Editing a minibinder against a GT2 family glycosyltransferase

The target is a GT2 family glycosyltransferase from an unclassified Curtobacterium.

Target sequence: MQRSTSPTDHAPLGISIVIPVGGVDDHLHEQFRAVRAQRTARPIDLVVAANRDVAAVRRAVAAHPWPADWSVRTLDASAVRGPAHARNVGWRHADHEIVLFCDGDDLVDAVWAEQMAVAVEAAGTCGGRLEYERLNPPALAARKSSSTDALPVKFRHLPFSPTCALGVRRELLAVADGFDEDLACGEDIDLCWRLAGLGVRMVFVPGAIVHYRLRMDARGAFGQALRYAADDAGLLRRRRPLGARWGIRDTLRQWAATVLAVARTPTGAEARIVAAQRLGGVLGRVWGTVRYRTYAL

Starting binder: MSDEEREEVRRERRKEQRKELRKIAREATDDADEAKRVRKFLLTLDEDGRQDFVEIYLAYRDRKRRGEDPDDD

Nothing here is measured: every structure and every effect on binding is a model's prediction.

Problem: Round 1 makes the binder edit Arg39→His. Arg39, in helix 2, hydrogen-bonds to the backbone of target Val175 and rests against that residue and Leu198. Where does the variant land relative to the template, meaning the best design so far?

Solution: Far below it in predicted binding. The model cannot place the binder reliably, which may mean that the starting design depends on arginine's reach.

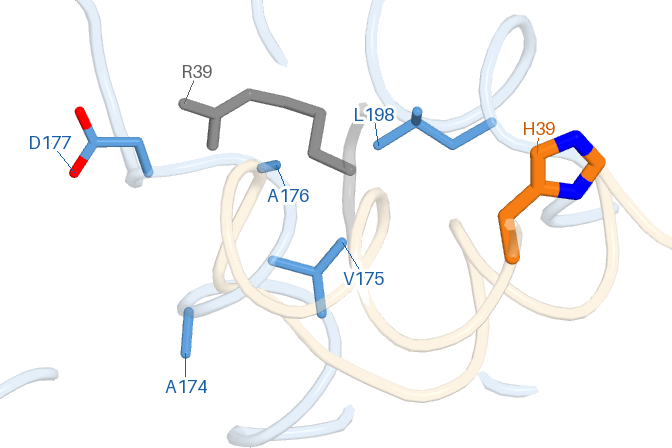
Arg39→His overlaid on the template's pose near target Val175 and Leu198, with the old side chain gray, the new one orange and target residues blue. Here and below, any dashes link polar atoms that lie close in one sampled model; some don't hold up in repeat predictions, and the text doesn't count them.

Problem: Round 2 tries Lys23→Arg + Arg39→His, adding a helix 1 position with no stable target contact. Would this bind less well than the template?

Solution: Yes, much less well, the model predicts. Again no dependable binding mode emerges, so exchanging one positive side chain for another apparently offers no rescue.

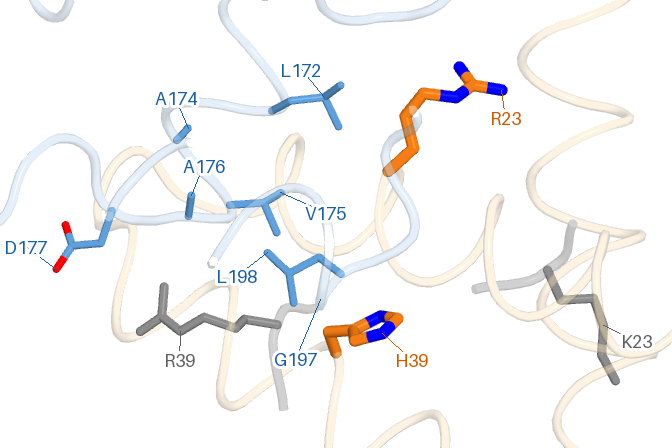
Lys23→Arg + Arg39→His overlaid on the template's pose, with target Val175 and Leu198.

Problem: Round 3 tries Val9→Tyr + Arg39→His. Val9, also in helix 1, has no lasting hold on the target. How does this pair stack up against the template?

Solution: Far behind on predicted binding. Its placement remains uncertain, and an aromatic ring outside the interface does not seem to compensate.

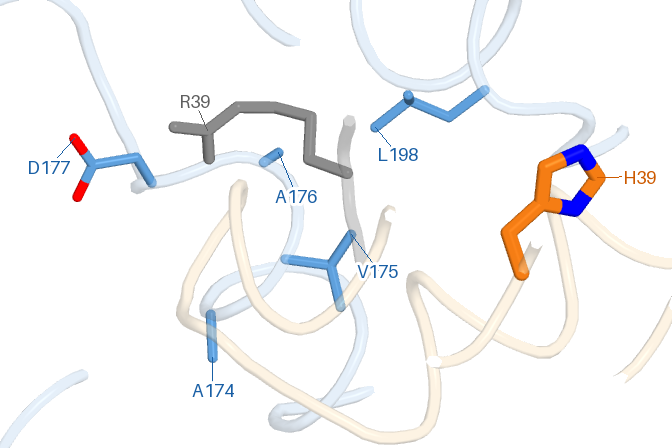
Arg39→His overlaid on the template's pose beside target Val175 and Leu198.

Problem: Round 4 makes Leu58→Ile in helix 3, where the leucine lies against target Arg169 and Leu172. What is the effect on binding?

Solution: Strongly unfavourable in the model, which finds no convincing pose. Isoleucine is just as hydrophobic but branches nearer the backbone, so its particular shape may fit this template poorly.

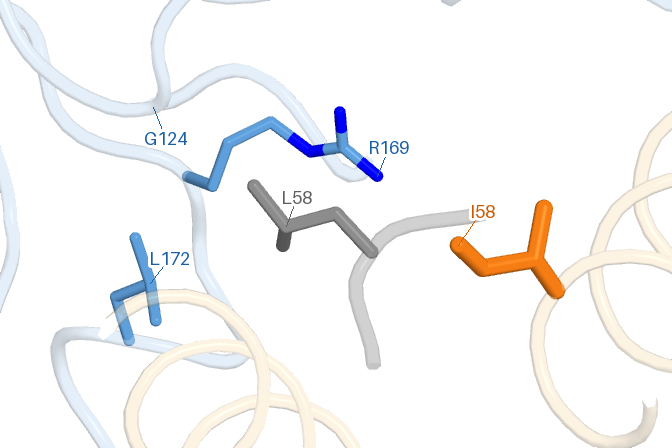
Leu58→Ile overlaid on the template's pose beside target Gly124, Arg169 and Leu172.

Problem: Round 5 tries Ala28→Ser + Arg39→His. Ala28 sits in a loop without steady target contact, while Arg39 touches target Val175 and Leu198. How does the variant perform?

Solution: It is predicted to outperform the template by far, and both edits carry forward. His39 rests on target Leu198, and Ser28 stays off the interface. Binder Leu43 loses its packing on target Leu198, Gln51 loses its hydrogen bond to target Arg201, and Asp62 approaches the target's similarly charged Glu171.

These contacts do not explain the gain. Comparison with round 1 does show that Ser28 makes the difference when His39 is present, perhaps because its hydroxyl steadies the loop before helix 2.

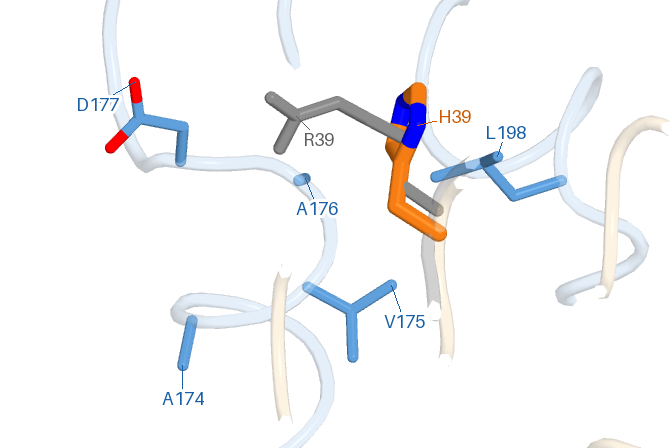
Arg39→His beside target Val175 and Leu198.

Problem: Round 6 makes Glu47→His in helix 3, at a position with no regular target partner. Where does this land relative to the new template?

Solution: Far below it, by prediction. His47 finds no partner either, but the binder shifts, separating Ala35 from target Val175, Val54 from target Leu172 and Asp62 from target Glu171. Glutamate may help stabilise the start of the helix.

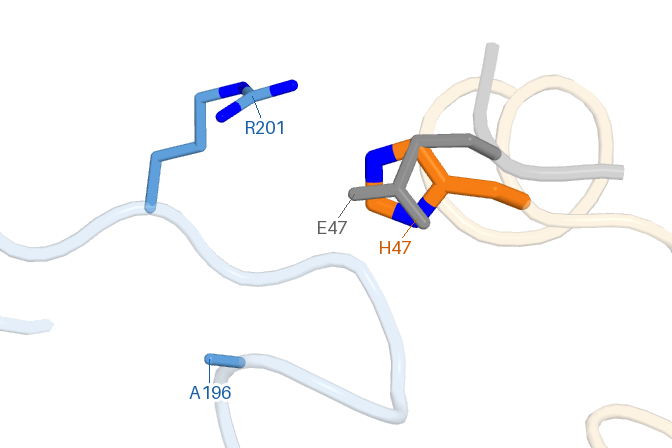
Glu47→His with target Ala196 and Arg201.

Problem: Round 7 tries Glu68→Met + Asp72→Asn in the binder's tail. Glu68 grazes target Asp9 and His10, and Asp72 has no persistent contact. Would binding weaken?

Solution: Yes, it is expected to weaken greatly, and no reliable pose appears. Both edits remove negative charge, which could matter, but their effects cannot be separated.

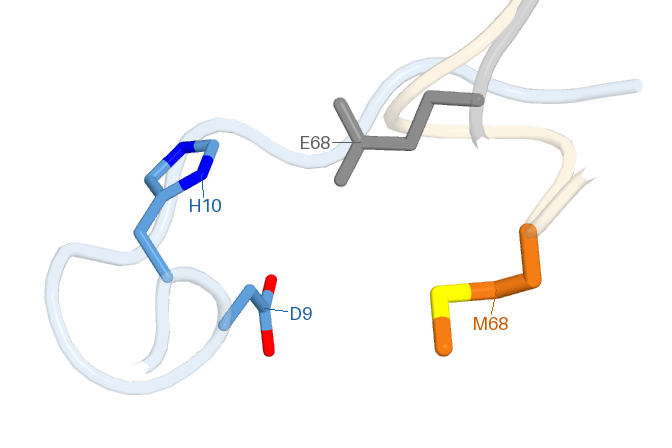
Glu68→Met overlaid on the template's pose near target Asp9 and His10.

Problem: Round 8 tries Val38→Phe + Asp72→Tyr. Val38, in helix 2, sits against target Val175, while Asp72 is outside the interface. How does this stack up against the template?

Solution: Far behind in the prediction, with no settled placement. Phenylalanine may be too bulky for the valine's space, though the tail edit could also be responsible.

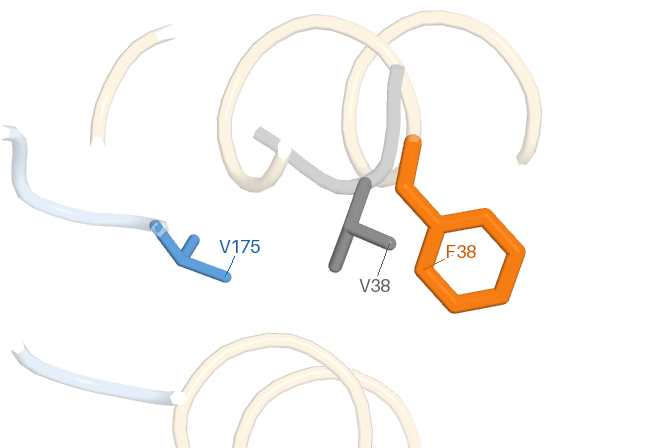
Val38→Phe overlaid on the template's pose beside target Val175.

Problem: Round 9 makes Leu43→Ile in helix 2, where the leucine now only brushes target Leu198. How would you characterise the effect?

Solution: Very unfavourable for modelled binding. Ile43 keeps no steady contact and the binder moves, parting Ala35 from target Val175 and Leu58 from target Glu171. The altered branching may disturb how helix 2 sits in this template.

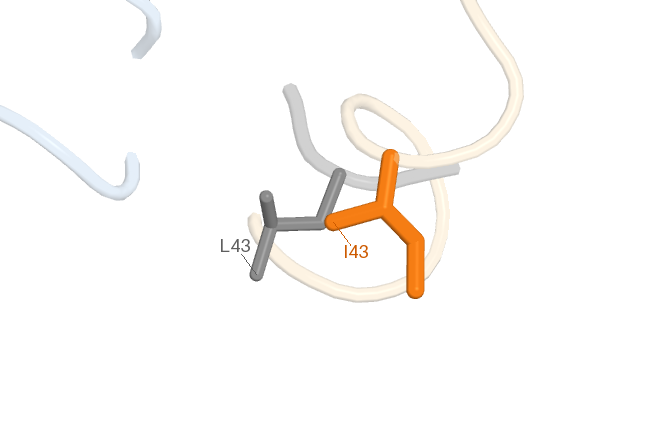
Leu43→Ile, with the earlier binder overlaid on the new pose.

Problem: Round 10 makes Gln17→Leu in helix 1, where the glutamine has no stable target contact. How does the variant compare with the template?

Solution: It is predicted to bind better and becomes the template. Leu17 also stays off the target, while binder Arg61 replaces Leu58 against target Glu171. Leucine favours helices and may firm up the binder's fold, an indirect benefit that the contacts cannot confirm.

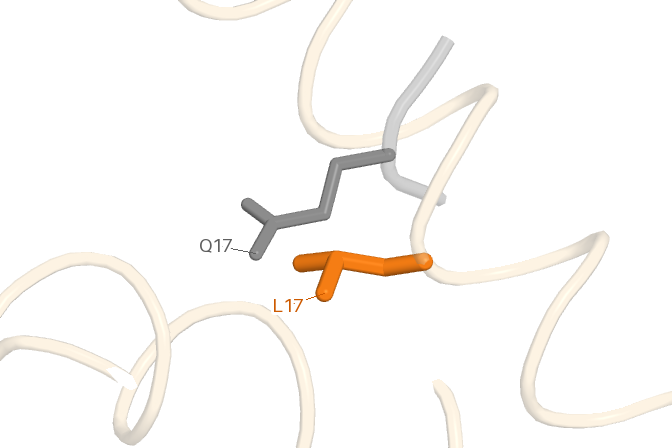
Gln17→Leu, with the earlier binder overlaid on the new pose.

Problem: Round 11 makes Arg61→Trp in helix 3, replacing the residue that leans on target Glu171. Where does this land?

Solution: On par in predicted binding, so the template stays. Trp61 keeps the contact with target Glu171, joined by binder Tyr57 and Leu58, and Asp62 moves away from that like charge. His39, however, loses its packing on target Val175. The gains and the loss may cancel.

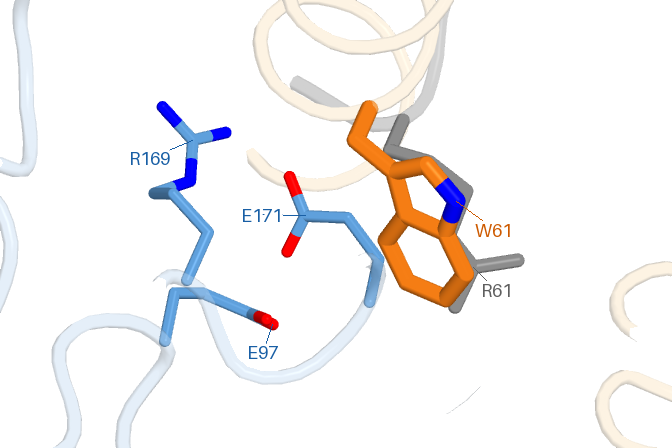
Arg61→Trp with target Glu97, Arg169 and Glu171.

Problem: Round 12 tries Arg50→Met + Gln51→Ile in helix 3. Arg50 hydrogen-bonds to the backbone of target Gly197 and lies along target Leu198, while Gln51 touches target Gly199. Would this bind less well?

Solution: Yes, according to the model. Both new side chains keep the packing, but methionine cannot donate the hydrogen bond, and binder His39 no longer packs against target Val175. The missing bond is a plausible cause, although neither edit is tested alone.

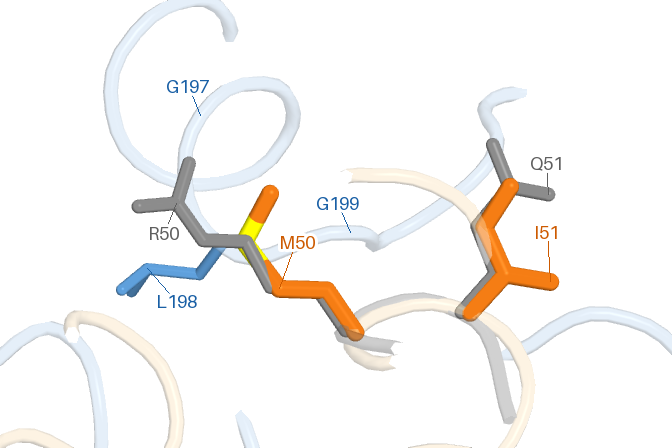
Arg50→Met + Gln51→Ile beside target Gly197, Leu198 and Gly199.

Problem: Round 13 tries Leu43→Ile + Leu58→Val. Leu43 skims target Leu198, and Leu58 meets target Arg169 and Leu172. How does the pair stack up?

Solution: Roughly level in predicted binding, and it is not kept. Both positions retain their contacts, while Val54 gains target Gly199 and Tyr57 gains target Glu171. The contrast with rounds 4 and 9 suggests that tolerance depends on the exact side chain and the surrounding sequence.

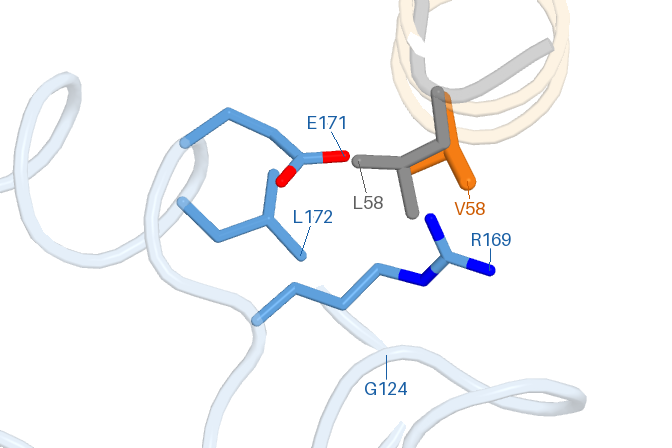
Leu58→Val with target Arg169, Glu171 and Leu172.

Problem: Round 14 tries Val54→Tyr + Arg61→Tyr in helix 3. Val54 nestles against target Leu172 and Val200, and Arg61 against target Glu171. What happens to binding?

Solution: It is predicted to suffer badly, with no trustworthy pose. Since position 61 tolerates tryptophan, crowding at position 54 is the likelier cause, though this remains an inference.

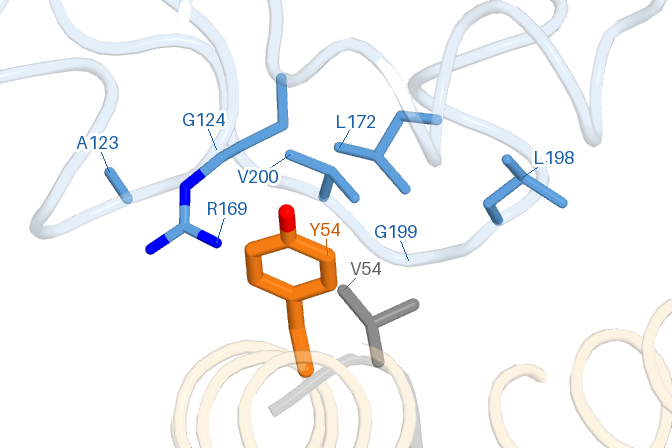
Val54→Tyr with target Leu172, Leu198 and Val200.

Problem: Round 15 tries Val9→Tyr + His39→Arg. Val9 is off the interface. In the current template, His39 hydrogen-bonds to the backbone of target Val175 and touches both it and Leu198. How does the variant perform?

Solution: It is predicted to roughly match the template, which stays. Arg39 keeps both interactions with target Val175 but loses Leu198, and binder Arg65 gains target Leu13. With Ser28 and Leu17 present, either residue seems workable at position 39.

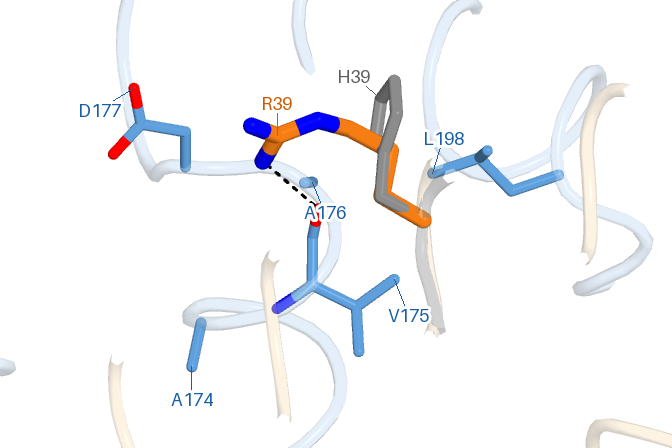
His39→Arg beside target Val175 and Leu198.

The best design carries Gln17→Leu + Ala28→Ser + Arg39→His and is predicted to bind far better than the start, with a confidently modelled interface.

Final binder: MSDEEREEVRRERRKELRKELRKIARESTDDADEAKRVHKFLLTLDEDGRQDFVEIYLAYRDRKRRGEDPDDD

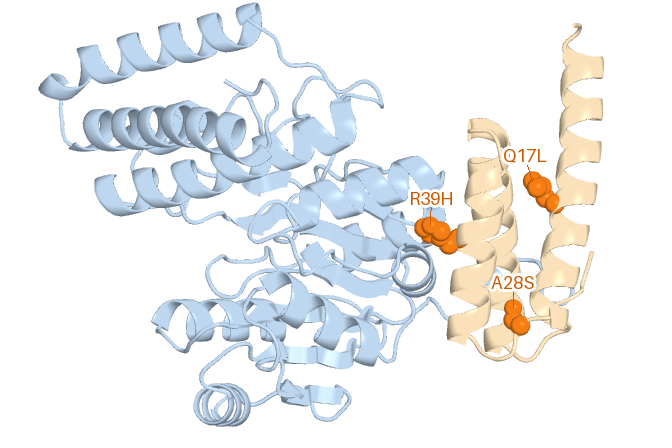
The final complex, with the target pale blue, the binder pale orange and side chains that differ from the start as orange spheres.

The predictions favour a binder that covers the target's hydrophobic residues with small or medium aliphatic side chains: Ala35 and Val38 on target Val175, Leu42 on target Leu198, and Val54 and Leu58 on target Leu172. Around them, they favour hydrogen-bond donors for the target's backbone, with histidine or arginine at 39 for target Val175 and Arg50 for target Gly197. Charged residues complete the interface: Asp62 and Arg65 form salt bridges with target Arg169 and Glu97 respectively, and Arg66 hydrogen-bonds to target His10.

Away from the interface, the model favours Leu17, and Ser28 alongside His39. It disfavours histidine at 47 and, on the evidence of paired edits, aromatic rings at 38 or 54, hydrophobic replacements at 50 and 51, and loss of the tail's negative charge. Even conservative swaps at 43 and 58 need checking in each new template.